# Substitutions in a minibinder against YwnA

The starting design is a 65-residue minibinder with three helices, two of which form most of its interface with the target, the HTH-type transcriptional regulator YwnA from Alphaproteobacteria.

Target sequence: MKRNSRLSLALHSVAHMASEPDRLRTSAEIAEHAQTNPVVVRRVLGKLRQAGILKAEKGHAGGWQLARAADRISVADIYLALDERLTPVSEDAPPRCSVEHALERRVSLIMDQAERDLIENLKGLSIAEARFPIDT

Starting binder sequence: SEEFAEFIRQLVKGMPNMNPEELKETIEELERIIEEYGDELSELQIQRLEILIVIMEFFKDMRSQ

Predicted complex (target, then binder):
């Protein structure tokens, strides 16, 4: 699988929309900028629409835009909307009774904590804050 | 391994405070790990590194503008 291009597409698309929040962008326009195709764009941004991050206007003059202000969209909102997590959800793995299984349980607990920390860190970063230029 | 999971946890903990140069260096280190040690990493471990790389690249790009 290619490196998480869906997450990259989602993050950059939302950041670009934040720079011109009133401008609708078509799936074709976004696809050309991201060097992908409109089907992929609609699939990825559709998940953001389902999460309330984007909205889509239908018809010939249609396109994508932010559903709420950039300072009310966190990086966490985008990360969570795409289901591409550090810890994949809902694996009810049967236990394999061994010493190595106890170690795997400890690894899983550490990764669950890393996931919670990642989400917490990303909640503190709105798209508006992430895109402002800084003189550093 | 438990050591790898702790490595990931420490990266996540430090990421919010990194400037663009630190992000760049960390991304390069992670890419080197995948290239040099990919045969020893599980598919899940590689996926975890790639997710972090994408997030760090986004922050690097945004903080560099």
């Amino acid at each position: 699988m290619k490196r998480n291009s869906r997450l990259s597409l989602a993050l950059h698309s939302v950041a670009h929309m934040a720079s011109e929040p009133d401008r609708l962008r078509t799936s074709a326009e976004i696809a050309e900028h991201a060097q992908t195709n409109p089907v992929v764009v609609r699939r990825v941004l559709g998940k953001l629409r389902q999460a309330g991050i984007l909205k889509a206007e239908k018809g010939h003059a249609g396109g994508w835009q932010l559903a709420r202000a950039a300072d009310r969209i966190s990086v966490a909102d985008i990360y969570l909307a795409l289901d591409e997590r550090l810890t994949p959800v809902s694996e009810d793995a049967p236990p394999r009774c061994s010493v190595e299984h106890a170690l795997e349980r400890r690894v899983s607990l550490i990764m669950d904590q890393a996931e919670r920390d990642l989400i917490e860190n990303l909640k503190g970063l709105s798209i508006a804050e992430a895109r402002f230029p800084i003189d550093t | 391994s438990e050591e790898f999971a702790e490595f990931i946890r420490q990266l996540v903990k430090g990421m919010p405070n990194m400037n663009p140069e630190e992000l760049k260096e960390t991304i390069e280190e992670l890419e080197r790990i995948i290239e040099e040690y990919g045969d020893e990493l599980s598919e899940l471990q590689i996926q975890r590194l790639e997710i972090l790389i994408v997030i760090m690249e986004f922050f690097k790009d945004m903080r560099s503008q």

Binder helix 1 lies along the target helix bearing R106, I110, M111 and L118. Binder helix 3 runs from the target loop at R85 to P88, past L7 and L11, to L125 and A130. Helix 2 touches only target R3.

All structures and outcomes here are computed predictions, with no measured affinity behind them. Each mutant is built on the running best, initially the starting design, and compared with it.

## 1. E6D and F59Y

In which direction do E6D and F59Y shift affinity for the target?

Upward; predicted affinity rises. Binder residue 6 only grazes target I110, before and after. On helix 3, Y59 keeps the phenylalanine's contact with target L125 but leaves L122, while binder F58 and D61 reach target F132. The gain may come from this resettling of the helix end, though neither substitution is tested alone. Both are carried forward.

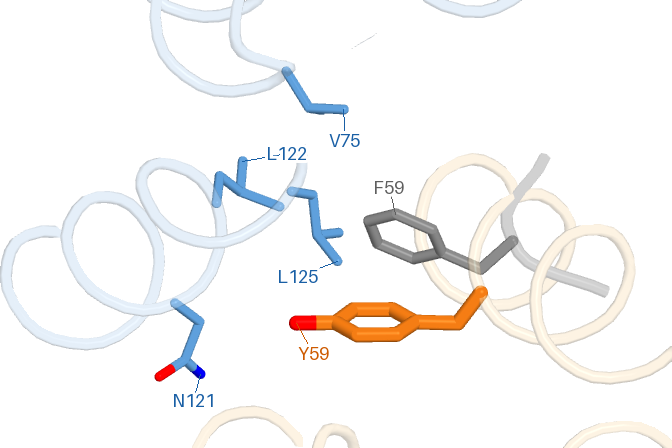
F59Y near target L122 and L125, with the old side chain gray, the new one orange and target residues blue. Here and below, any dashes link polar atoms that lie close in one sampled model; the text counts only contacts that most of the models share.

## 2. I51D and F58L

If I51D and F58L go into the binder, is the complex more or less stable?

Less stable, the prediction says. Binder residue 51 trades target R85 and L86 for L7 and Y79, putting a charge against largely nonpolar surface. The smaller L58 keeps target V75, A130 and F132 and gains L125, but loses L11. Either change could be costly, and neither is kept.

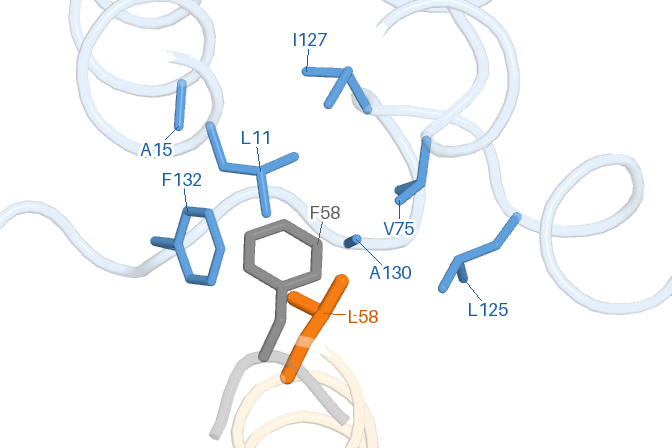
F58L among target L11, V75, L125, A130 and F132.

## 3. L44E

What verdict would you give L44E for binding the target?

Unfavourable; predicted binding goes down. Binder L44, early in helix 3, rests against target P88, whereas glutamate finds no lasting partner. A proline ring offers nothing to a carboxylate, so the lost hydrophobic contact is the likely cause. Leucine stays.

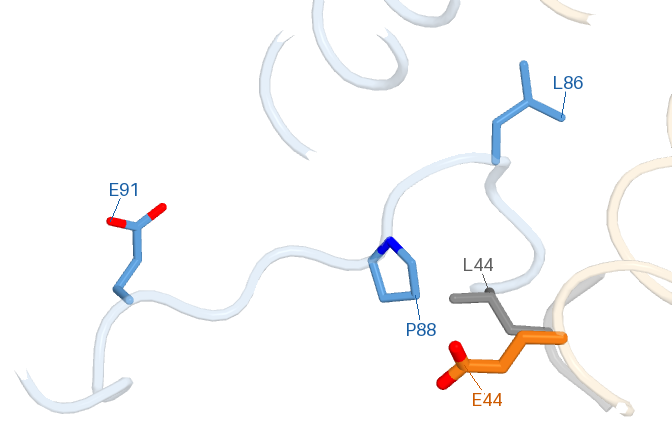
L44E near target L86, P88 and E91.

## 4. Q47H

Following Q47H, how does the binder compare with the running best?

It is predicted to bind better. Binder Q47, on helix 3, only brushes target E84 and R85. Histidine forms a hydrogen bond to the backbone of target R85 and lies against P88. A flat ring with polar nitrogens seems well suited to a loop offering both exposed backbone and a proline. H47 joins the running best.

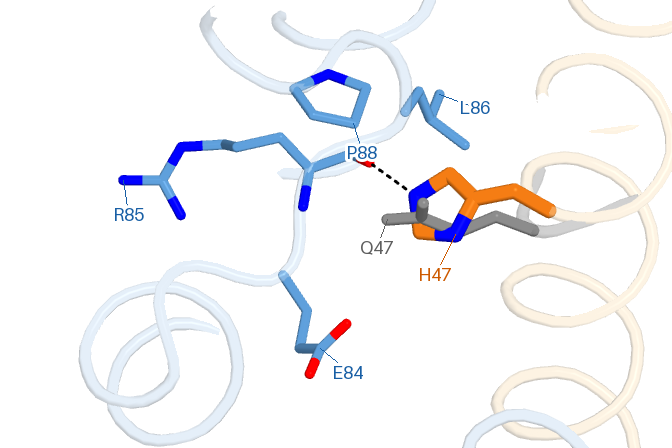
Q47H beside target E84, R85, L86 and P88.

## 5. L44M

Which way does L44M move affinity?

Downward; affinity is expected to drop. Methionine touches target P88 just as leucine does, so the contacts do not explain the result. Perhaps the branched, less flexible leucine fits more snugly. The mutant is dropped.

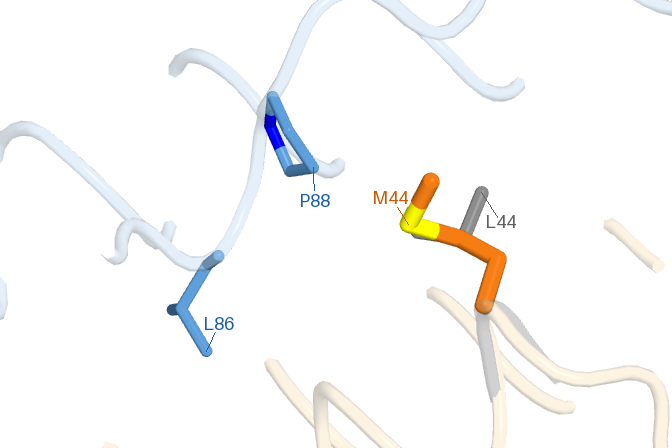
L44M beside target L86 and P88.

## 6. E2W and I8T

With E2W and I8T, does the complex gain or lose stability?

It loses a great deal in the model. At the start of helix 1, tryptophan still touches target R106 but gives up the glutamate's salt bridge to it and the contact with I110. T8 still meets target M111, with a smaller, more polar side chain. Both plausibly loosen helix 1, and both are discarded.

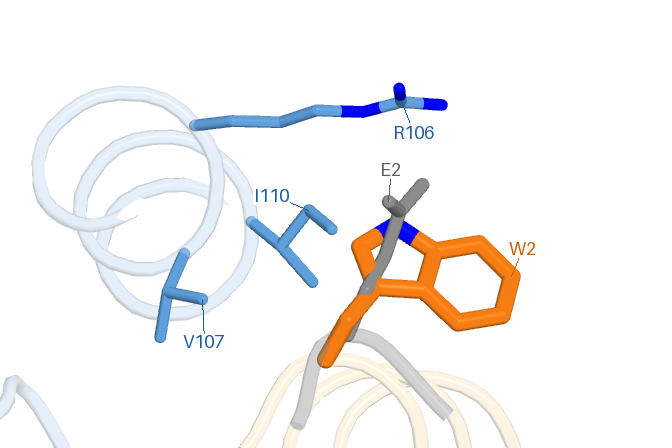
E2W near target R106, V107 and I110.

## 7. D6F and I51S

How would you judge D6F together with I51S?

Very unfavourable; computed binding falls sharply. Binder F6 finds no stable contact, and S51 leaves target R85 and L86, only skimming N4 and L7. The binder shifts, and its A5 and I8 lose target M111. As in mutant 2, a polar replacement for I51 accompanies a loss, which suggests a need for hydrophobic bulk there, although both mutants carry another change. Neither substitution is retained.

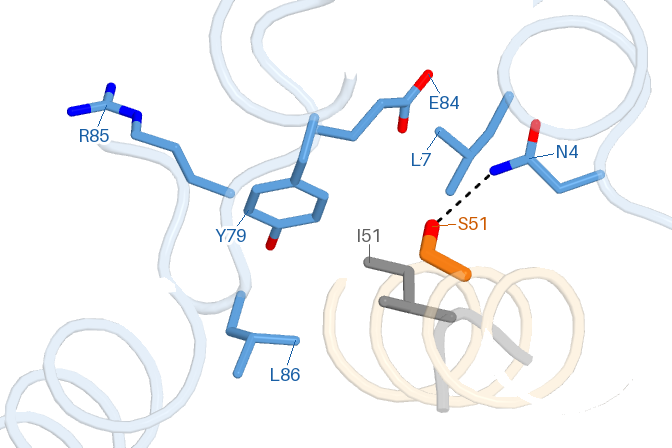
I51S among target N4, L7, R85 and L86.

## 8. L44Y and R48E

How does a binder with L44Y and R48E compare with the running best?

It is predicted to bind worse. Y44 maintains contact with target P88. Binder R48, on helix 3, lies against target L86 and M111 and forms hydrogen bonds to the L86 backbone and to T87. Glutamate keeps the nonpolar contacts but loses the bonds, probably because it cannot donate them. The tyrosine may share the blame, and the pair is set aside.

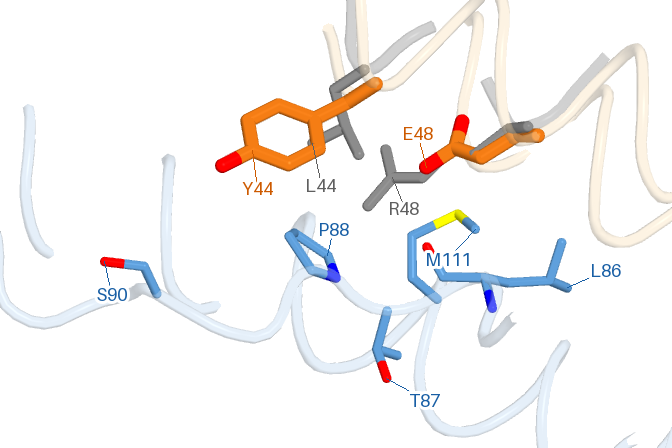
R48E and L44Y near target L86, T87, P88 and M111.

## 9. R48F

In which direction does R48F shift affinity?

Downward, by prediction. Phenylalanine adds contacts with target A114, E115 and L118, yet cannot hydrogen-bond to the loop. The binder moves, breaking the salt bridge from its E2 to target R106 and drawing its E2 and A5 off I110. The extra hydrophobic contact apparently fails to repay these losses, so arginine stays.

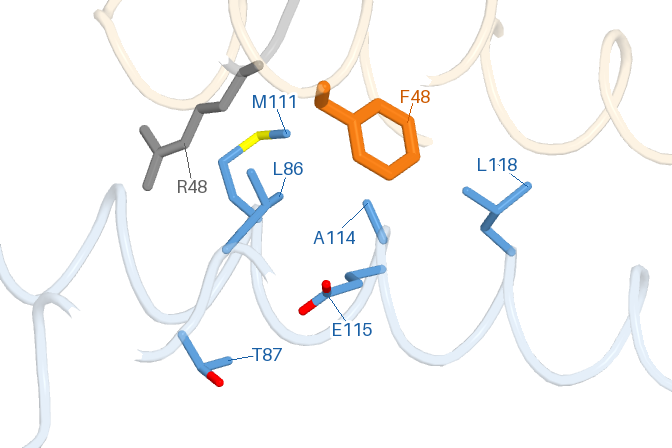
R48F among target L86, M111, A114, E115 and L118.

## 10. R48Q and M62I

Would R48Q and M62I make the complex more or less stable?

Predicted stability is about equal. Binder Q48 loses target T87 and M111 but preserves the hydrogen bond to the L86 backbone, which may be the one that matters. At the end of helix 3, I62 keeps target L125 and A130 while losing E129. The running best is unchanged.

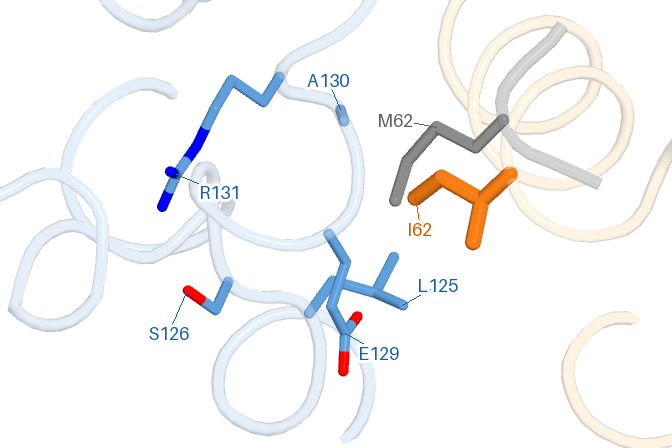
M62I near target L125, E129 and A130.

## 11. A5E and R48I

What is the verdict on A5E with R48I?

Strongly unfavourable; modelled binding drops steeply. On helix 1, glutamate replaces a small alanine and brings a charge against hydrophobic target V107, I110 and M111. I48 keeps target L86 and M111 but makes no hydrogen bonds, and neighbouring binder H47 loses its bond to the target R85 backbone. Both helices may suffer, and neither substitution is kept.

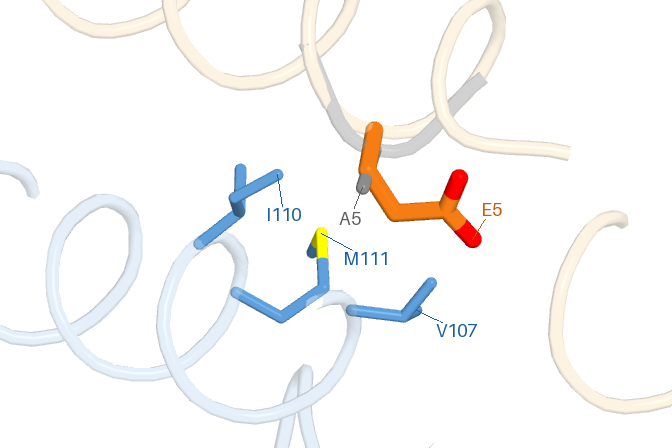
A5E against target V107, I110 and M111.

## 12. H47K and Y59F

After H47K and Y59F, how does binding compare with the running best?

It is expected to be worse. Binder K47 has no persistent contact, forfeiting the histidine's hold on target R85 and P88. F59 regains target L122 alongside L125. Given mutant 4, losing histidine is a likely cause, though the return to phenylalanine may contribute. H47 and Y59 remain.

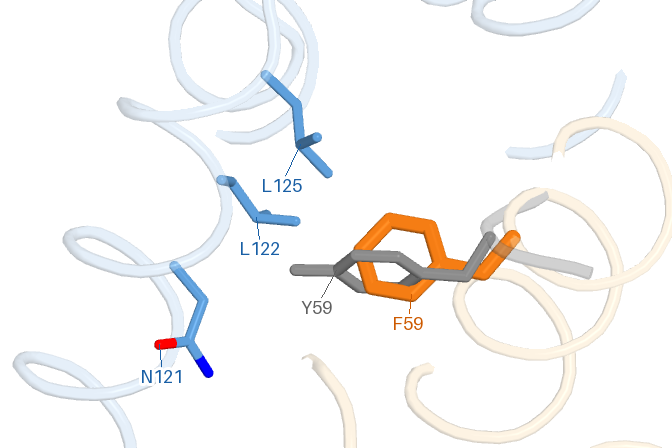
Y59F near target N121, L122 and L125.

## 13. D61R and M62I

Which way do D61R and M62I move affinity?

Upward; predicted affinity rises. In the running best, binder D61 has no steady partner, whereas arginine reaches target F132. Its long chain and flat, charged tip suit an aromatic ring. I62 retains target A130 but loses L125 and E129. Arginine is therefore the more plausible source of the gain, though it is not tested alone. Both are carried forward.

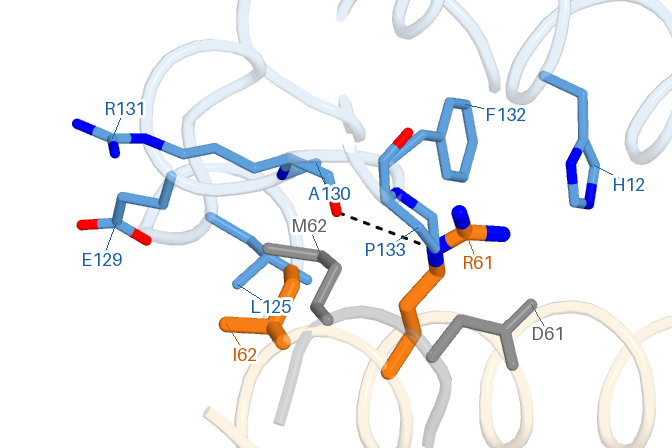
M62I and D61R near target L125, E129, A130 and F132.

## 14. I33L and E35K

Do I33L and E35K leave the complex more or less stable?

About equally stable, as computed. Both positions lie on binder helix 2 and make no sustained target contact before or after, which probably explains why even a charge reversal has so little effect. The running best stands.

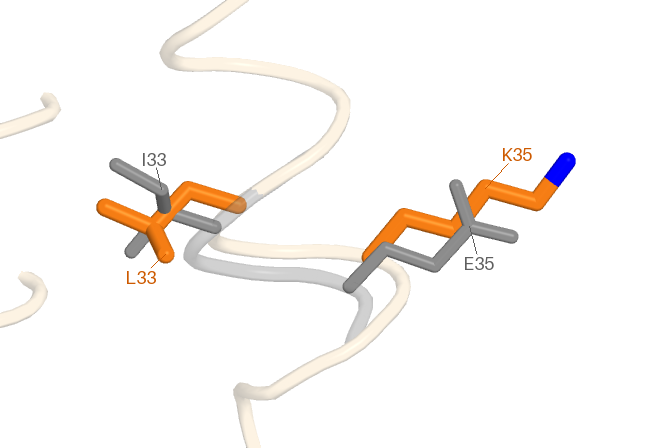
E35K and I33L, with no target residue close enough to be drawn.

## 15. R9S and L44E

How would you rate R9S with L44E for binding?

Unfavourable; predicted binding declines. Binder R9, on helix 1, lies across target I110 and A114 and hydrogen-bonds to Q113. The short serine loses that bond and scarcely reaches the other residues, while E44 only grazes target P88. L44E was already harmful alone, so the cost of R9S is uncertain. Both are dropped.

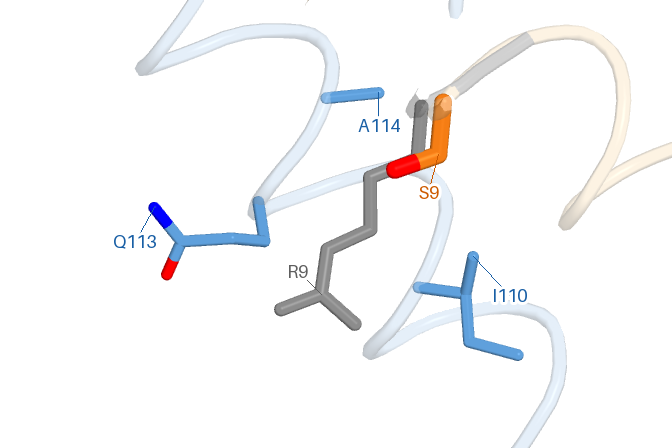
R9S near target I110, Q113 and A114.

## 16. S42T

With S42T, how does the binder compare with the running best?

It is predicted to bind comparably. Residue 42 sits in the binder loop before helix 3, and neither side chain engages the target, so the added methyl group seems to matter little. Serine stays.

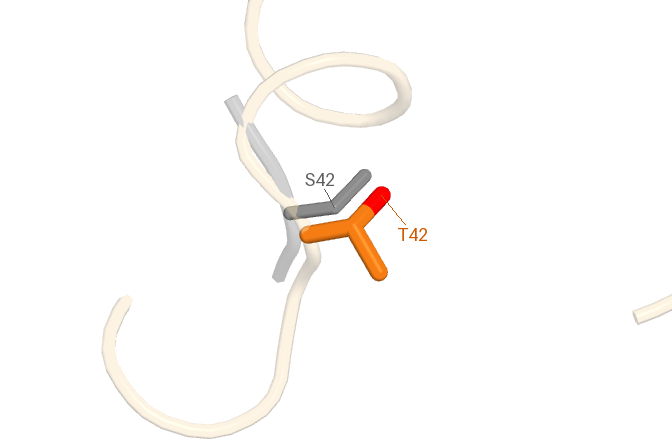
S42T, with no target residue near enough to be shown.

## 17. R48Q

In which direction does R48Q alone shift affinity?

Neither; predicted affinity is about unchanged. Glutamine loses the hydrogen bond to target T87 but keeps the one to the L86 backbone, along with contacts to L86 and M111. Phenylalanine, glutamate and isoleucine all lack that backbone bond and appear in poorer mutants, so it seems more important than a positive charge. The running best keeps R48.

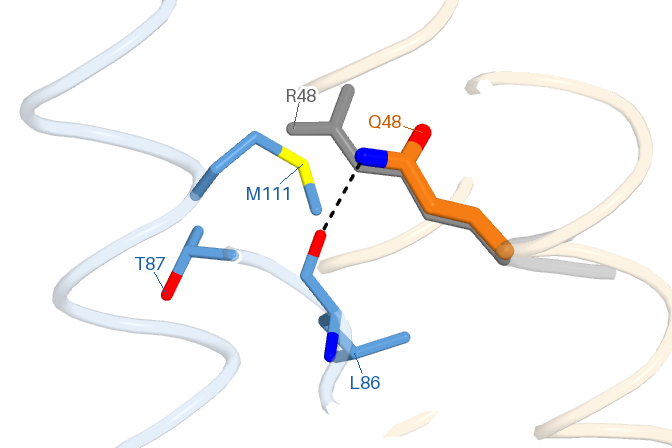
R48Q beside target L86, T87 and M111.

## The final design

The overall best is mutant 13, which carries E6D, Q47H, F59Y, D61R and M62I. It is predicted to bind far better than the starting design, with a confidently modelled interface.

Final binder sequence: SEEFADFIRQLVKGMPNMNPEELKETIEELERIIEEYGDELSELQIHRLEILIVIMEFYKRIRSQ

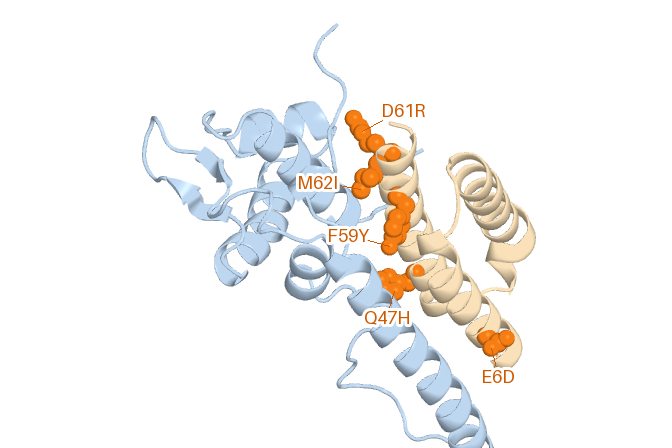
The final complex, with the target pale blue, the binder pale orange and side chains that differ from the start as orange spheres.

## What this target wants from a binder

The clearest preferences lie at the target loop from R85 to P88. The predictions favour leucine at binder position 44 against the proline, histidine at 47, and arginine or glutamine at 48, with the last two positions hydrogen-bonding to the loop's backbone.

Further along helix 3, they favour hydrophobic I51 against target L86 and aromatic F58 among target L11, V75, A130 and F132, with Y59, R61 and I62 covering target L125, F132 and A130. On helix 1, they favour acidic E2 opposite target R106, small A5 and hydrophobic I8 against target M111, and long R9 reaching target Q113. These preferences come from paired substitutions and are less certain. Binder V12, V54 and I55 add hydrophobic contacts but are never varied.

The predictions argue against placing charged or small polar side chains on the target's hydrophobic patches, and against trading backbone hydrogen bonds for bulk. The changes at binder positions 33, 35 and 42, away from the interface, bring no predicted gain.